# Stepwise mutation of a nanobody against ClpS

Target, the bacterial ATP-dependent Clp protease adapter protein ClpS: MSTEVLEKRSTSTVRKPAPRYRVLLHNDDFNTMEYVVQTLMKAVAGMTQPQAVNIMMEAHTNGVALVITCALEPAEFYCETLKNHGLSSTIEPDE

Starting nanobody (VHH): DVQLVESGGGLVQPGGSLRLSCAASESIFDNTLMAWYRQGPGEQRELVAVIIDEESPSYADSVKGRFTISRDNAKNMVYLLMSNLRPEDTAVYYCNRNPRGPWGQGTQVTVSS

Co-folded model of the target and the binder:
Amino acid sequence: MSTEVLEKRSTSTVRKPAPRYRVLLHNDDFNTMEYVVQTLMKAVAGMTQPQAVNIMMEAHTNGVALVITCALEPAEFYCETLKNHGLSSTIEPDE
Amino acid sequence: DVQLVESGGGLVQPGGSLRLSCAASESIFDNTLMAWYRQGPGEQRELVAVIIDEESPSYADSVKGRFTISRDNAKNMVYLLMSNLRPEDTAVYYCNRNPRGPWGQGTQVTVSS
Repeated sequence: MSTEVLEKRSTSTVRKPAPRYRVLLHNDDFNTMEYVVQTLMKAVAGMTQPQAVNIMMEAHTNGVALVITCALEPAEFYCETLKNHGLSSTIEPDE
Repeated sequence: DVQLVESGGGLVQPGGSLRLSCAASESIFDNTLMAWYRQGPGEQRELVAVIIDEESPSYADSVKGRFTISRDNAKNMVYLLMSNLRPEDTAVYYCNRNPRGPWGQGTQVTVSS
């Protein structure tokens, strides 16, 4: 399942040219699964419990999961927020 | 401490089915995450399925579509229905709430051709 960033409206008439970044969650065997789910729901606006559970499961089973794809500045914010809550997160360019 | 006791394992042919049970020693409330793990010979323990409430299960890709996790909070039970079993599903299966433990003895599932 892909998760898309809520993109900000711009007054420009040009399509959004900004490069996109993937925010990733890495496997975490130290925090409880419930904590990971709750933290994802708090950190990412609009994220539902089923989405958070699936992301947590993917990270556990595949080592890494996509949390959200967005512009660089929000991606950095999400990544830092997750890390500040004790989770393991990185960002990478989308494609 | 909540003790979790797994049962229902056994020897089964490929393509067969088994239903595993996990009994908890104390009440488990709604919104408490329960999980099934498995550990094959010489392998690390891996997460197989999770359920928070009766409507939010999630599965590892290797078992998706073949395994179904469910819970009955009134009976303090969690179940794993395994169908279309393959030799690769051979493992000791554990239920747990906390990946750091404590772990029960598990229940052995052997899928033999």

The site on ClpS comprised the helical residues M33, E34, V37, Q38, Q49, P50, V53, N54, M56, M57, H60, T61 and N62, together with loop residue T32. All structures and binding outcomes here were computational predictions, and none was measured experimentally. Numbering is sequential along each chain and follows no antibody scheme.

In the starting nanobody, L33 of CDR1 lay against target M33 and E34, with a backbone hydrogen bond to E34. In CDR2, V50 and S58 met target M57, I52 met target V37 and Q49, and D53 and S58 hydrogen-bonded to target Q49 and N54, respectively. Framework L47 rested on target M57 and H60, while framework D61 sat near the like-charged target E58.

## Step 1: L33→R

The CDR1 mutation L33→R ranked lower than the starting design, which remained the running best. Leucine had contacted target M33 and E34, whereas the arginine variant could not be placed reliably. Arginine might pair with E34, but a charge beside the nonpolar M33 was probably a poor fit.

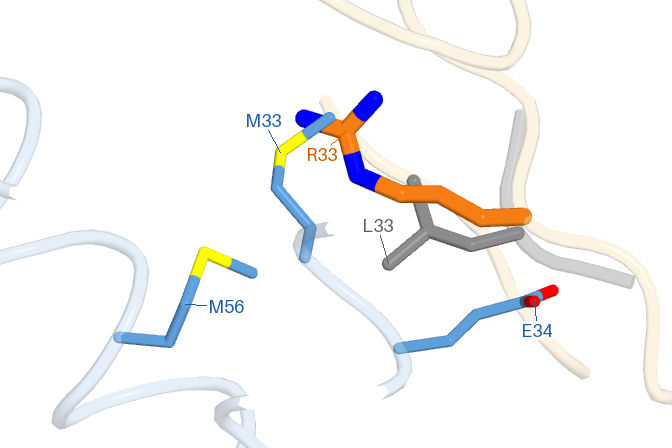
L33→R, overlaid on the earlier pose near target M33, E34 and M56, with the old side chain gray, the new one orange and target residues blue. These views use one predicted model apiece and draw its polar contacts as dashes; the description keeps to bonds found in a majority of the models.

## Step 2: S56→T + S58→A

With S56→T + S58→A in CDR2, the nanobody was predicted to bind more tightly and became the running best. S56 had only grazed target Q49, P50 and V53; threonine, with its extra methyl group, settled against them and hydrogen-bonded to Q49. A58 gave up the hydrogen bond to target N54 but contacted V53, N54 and M57. Binder R100 also gained a hydrogen bond to the backbone of target F30. Closer packing plausibly helped, although neither mutation was tested alone.

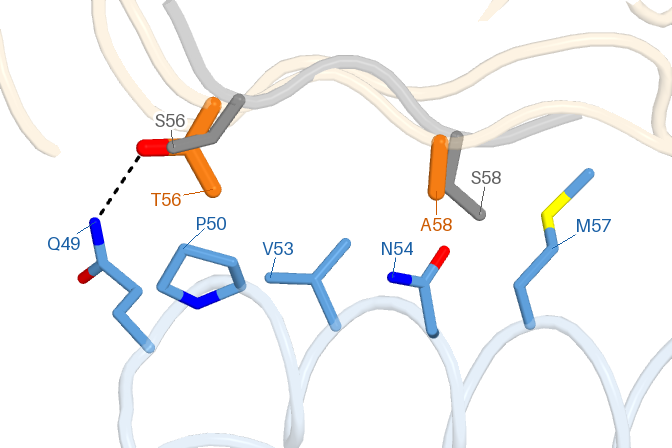
S56→T + S58→A with target Q49, P50, V53, N54 and M57.

## Step 3: T32→Y + N98→D

The pair T32→Y + N98→D was computed to be favorable and was carried forward. In CDR1, the larger tyrosine lay against target E34, which threonine had scarcely reached. Position 98 in CDR3 had no persistent contact before or after the change. Binder D61 also ceased to sit near target E58, possibly easing repulsion. The contributions of the two mutations could not be separated.

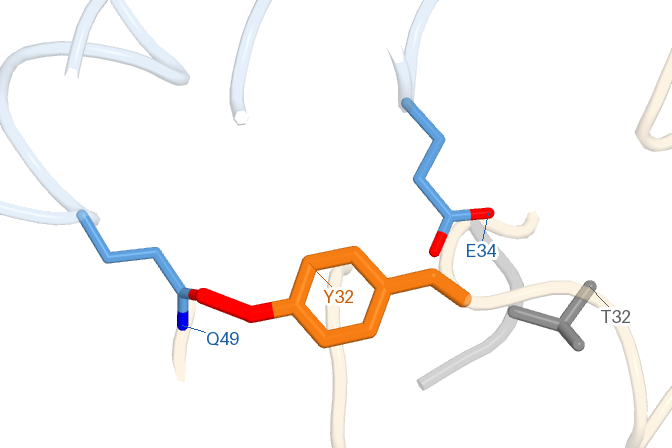
T32→Y with target E34 and Q49.

## Step 4: V50→I + P57→H

V50→I + P57→H, both in CDR2, ranked far lower than the running best and was discarded. V50 had contacted target M56 and M57, and P57 had brushed target V53 and N54. No dependable complex emerged for the variant. Isoleucine may have crowded the methionines, or removing proline may have loosened the local backbone.

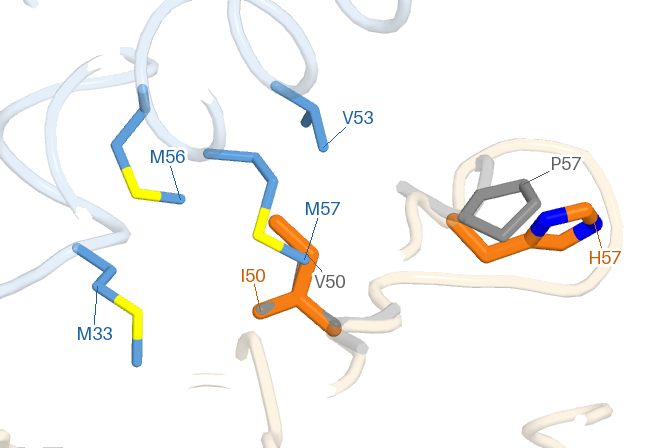
V50→I + P57→H with target M33, V53, M56 and M57.

## Step 5: A58→L + Y59→K

The CDR2 variant A58→L + Y59→K was predicted to bind much more weakly and was not kept. A58 had fitted against target V53, N54 and M57, while Y59 made only marginal contact with M57. The variant's placement was uncertain. Leucine may have been too bulky so close to the helix, though the new lysine could also have been responsible.

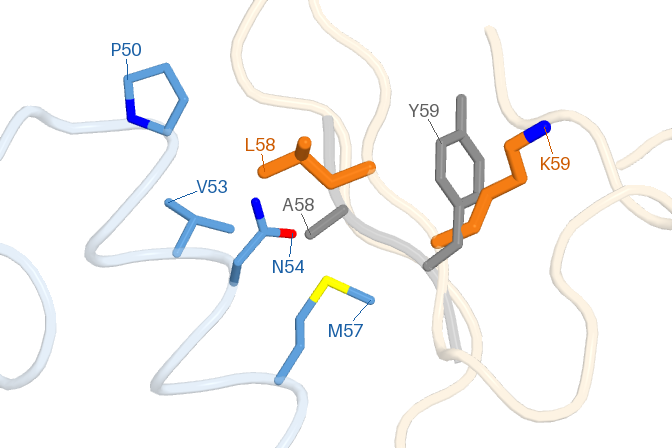
A58→L + Y59→K with target P50, V53, N54 and M57.

## Step 6: Y32→T + T56→I

Y32→T + T56→I was computed to be unfavorable, leaving the running best unchanged. Restoring threonine at 32 removed most of the contact with target E34. I56 still lay against target Q49, P50 and V53 but had no hydroxyl to bond with Q49, and binder D53 lost its hydrogen bond to Q49 too. Either the reduced packing or the lost polar contacts could account for the decline.

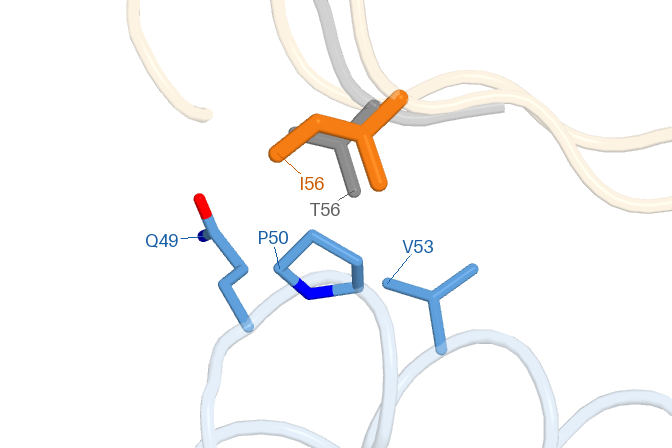
T56→I with target Q49, P50 and V53.

## Step 7: Y32→F + L33→A

The CDR1 pair Y32→F + L33→A ranked far lower and was dropped. Phenylalanine, lacking the tyrosine hydroxyl, only skimmed target E34. Alanine retained contact with target M33 and E34 and made a backbone hydrogen bond to E34. It presumably covered less of the methionine than leucine had, but its effect was not isolated.

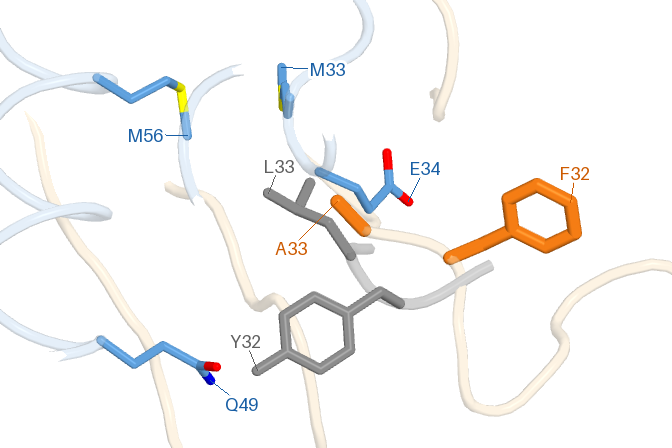
Y32→F + L33→A with target M33, E34, Q49 and M56.

## Step 8: N31→I

N31→I in CDR1 ranked higher and became the running best. Asparagine had lightly touched target E34, and isoleucine made no lasting contact. Neighboring binder Y32 gained contact with target V37, while binder D53 lost its hydrogen bond to Q49 and binder T56 its packing against V53. The benefit was probably indirect, perhaps arising from a shift in CDR1.

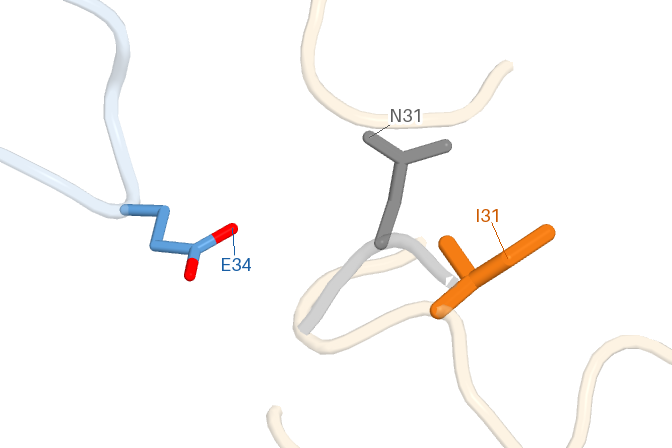
N31→I with target E34.

## Step 9: L33→Q + Y59→S

L33→Q + Y59→S was computed to be strongly unfavorable and was set aside. Glutamine still met target M33, and serine, like tyrosine, hardly reached target M57. However, binder Y32 and I52 both lost target V37, and Y32 lost a hydrogen bond to target Q49. New contacts from binder T56 to V53 and binder A60 to T61 evidently did not compensate. A polar amide may suit the target methionine less well than leucine does.

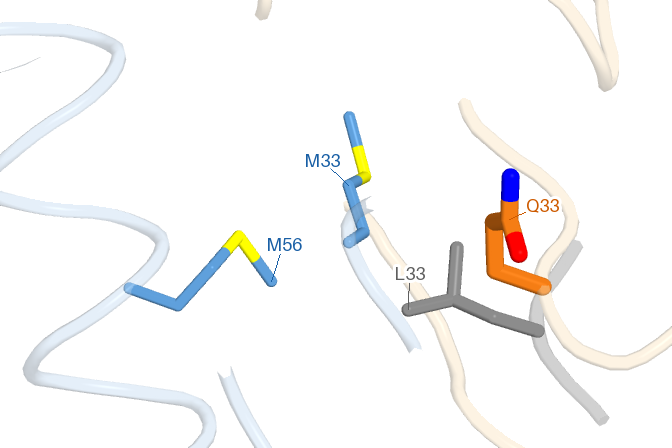
L33→Q with target M33 and M56.

## Step 10: A58→P

With A58→P alone, the nanobody was predicted to bind far more weakly, so alanine was retained. The fit against target V53, N54 and M57 gave way to an unreliable arrangement. Proline restricts the backbone and removes its amide hydrogen, which may have distorted this part of CDR2.

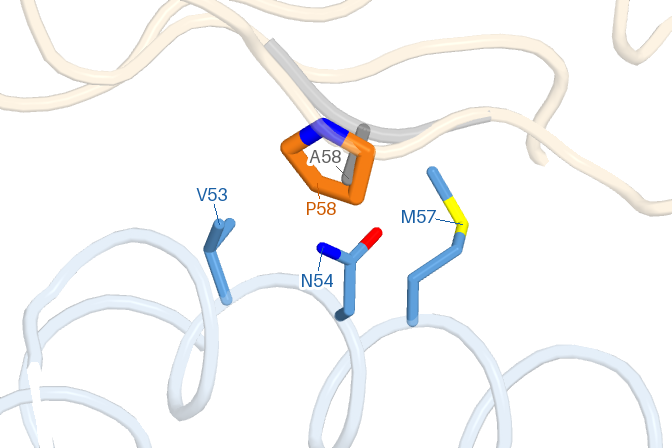
A58→P, overlaid on the earlier pose, with target V53, N54 and M57.

## Step 11: L33→Y + P57→L

L33→Y + P57→L ranked far below the running best and was not adopted. Tyrosine extended from target M33 to E34 and V37, and binder A35, Y37 and T56 also gained contacts. L57, like proline, remained at the fringe of target V53 and N54. Meanwhile, binder I52 lost V37 and binder A58 lost V53 and N54. The larger ring may have made its contacts at the expense of CDR2, although the loss of proline could also have mattered.

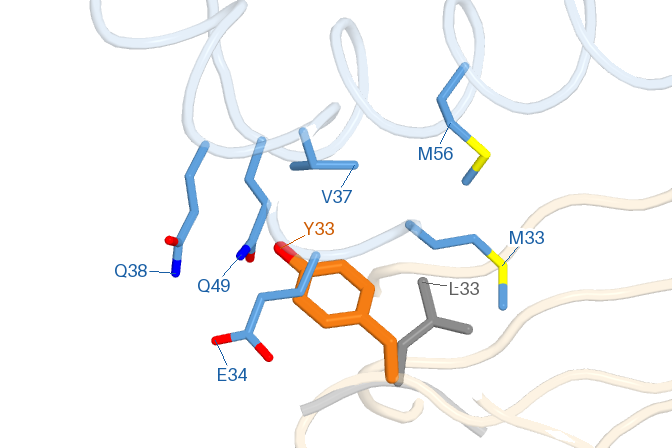
L33→Y with target M33, E34, V37, Q38, Q49 and M56.

## Step 12: E54→D + R100→N

The variant E54→D + R100→N was predicted to bind more tightly, and both mutations were carried forward. One shortened an acidic side chain in CDR2, and the other removed a positive charge from CDR3. Neither position contacted the target consistently before or after, so the contacts did not explain the gain.

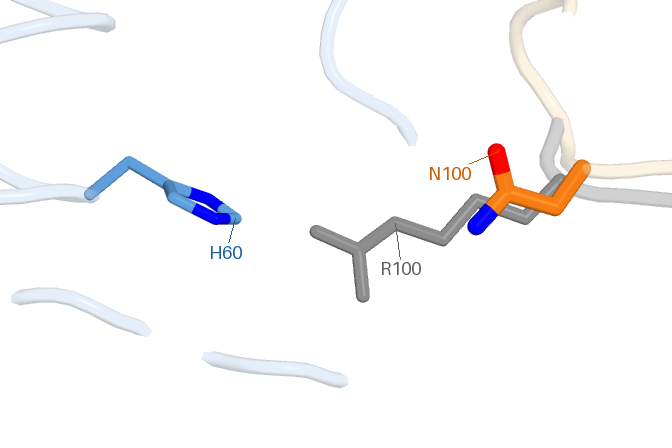
R100→N with target H60.

## Step 13: V50→L + I52→H

V50→L + I52→H in CDR2 was computed to be highly unfavorable and was rejected. V50 had rested on target M57 and I52 on target V37, Q49 and V53, but the variant had no well-defined placement. As in step 4, extra bulk at 50 may have been hard to accommodate. Histidine also brought polarity to a largely nonpolar patch.

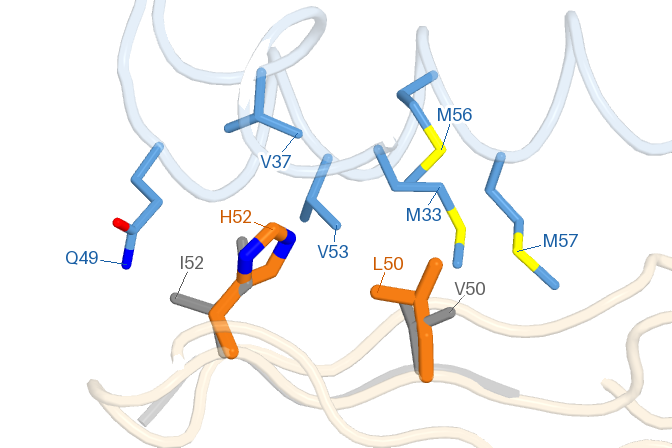
V50→L + I52→H, overlaid on the earlier pose, with target M33, V37, Q49, V53, M56 and M57.

## Step 14: D30→S + I52→V

D30→S + I52→V ranked about level with the running best, which was retained. Position 30 in CDR1 had no stable contact in either form. The shorter valine kept target Q49 and V53 but lost V37, while binder T56 regained V53. These small changes may have offset each other.

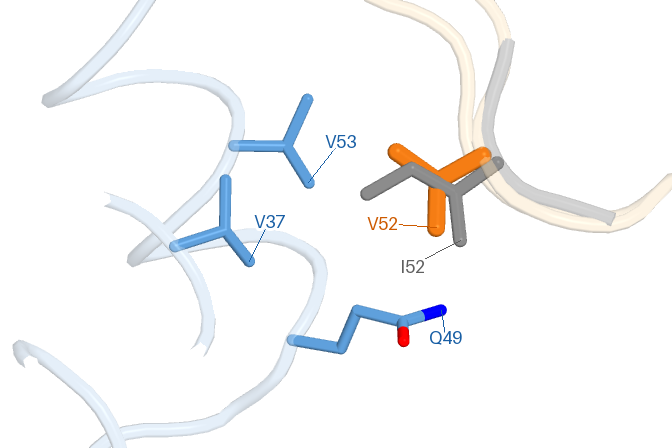
I52→V with target V37, Q49 and V53.

## Step 15: D53→G

The CDR2 mutant D53→G was predicted to bind much more weakly and was discarded. Aspartate had made only glancing contact with target Q49, and glycine made none that persisted. Binder I52 lost Q49, although binder T56 gained target V53. So large a penalty suggested that D53 helped shape the loop, which glycine would make more flexible.

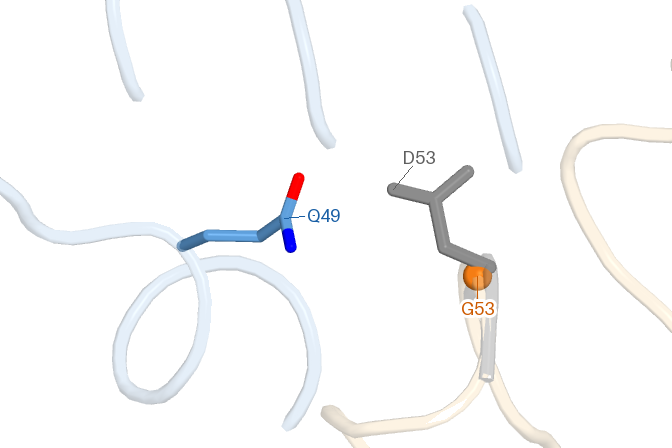
D53→G with target Q49.

## Step 16: L33→I + Y59→W

L33→I + Y59→W ranked far lower and was not kept. Isoleucine still contacted target M33, and tryptophan stayed at the edge of target M57. These essentially unchanged contacts offered no explanation for the drop.

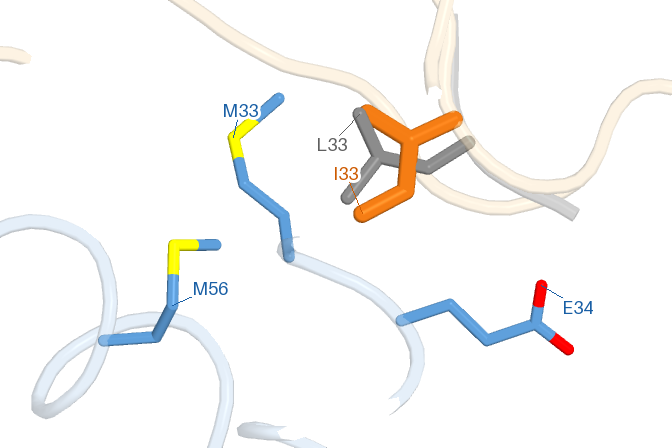
L33→I with target M33, E34 and M56.

## Final design and what ClpS wants from a binder

The best design overall came from step 12 and ranked far higher than the start. It carried N31→I + T32→Y + E54→D + S56→T + S58→A + N98→D + R100→N, and its interface was predicted with confidence.

Final sequence: DVQLVESGGGLVQPGGSLRLSCAASESIFDIYLMAWYRQGPGEQRELVAVIIDDETPAYADSVKGRFTISRDNAKNMVYLLMSNLRPEDTAVYYCNRDPNGPWGQGTQVTVSS

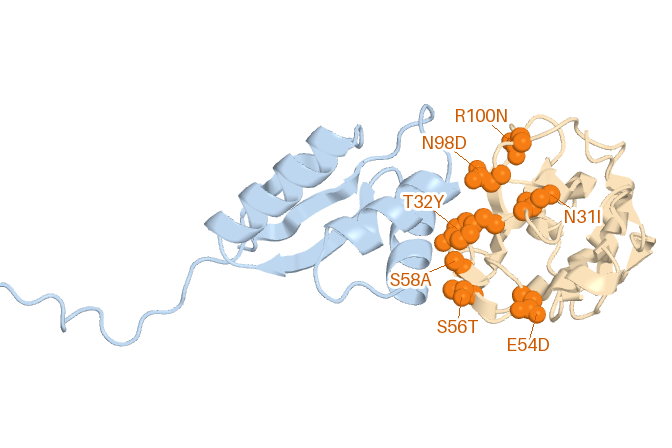
The whole final complex, with the target pale blue, the binder pale orange and side chains that differ from the start as orange spheres.

The predictions favored compact nonpolar side chains against the ClpS helices. Binder L33 covered target M33, L47 covered M57 and H60, and V50 met M57. Binder I52 spanned target V37, Q49 and V53, with valine apparently tolerated, and the small A58 sat against V53, N54 and M57.

Around this core, the predictions favored hydrogen-bonding side chains. Binder Y32 and T56 both bonded to target Q49 while lying against E34 and P50, respectively, and binder D61 bonded to target N62. In the final model, binder D98 contacted target T32 and M33 and bonded to the backbone of M33 and E34, despite the nearby negative charge of E34. Binder P99 also rested on target T32. I31 and the D54 and N100 pair were favored without direct contacts.

The predictions most clearly disfavored arginine at binder position 33, glycine at 53 and proline at 58, each tested alone. Paired mutations argued, less directly, against other replacements of L33 or Y32, larger residues at 50 or 58, histidine at 52, loss of the hydroxyl at 56, and changes to P57 or Y59.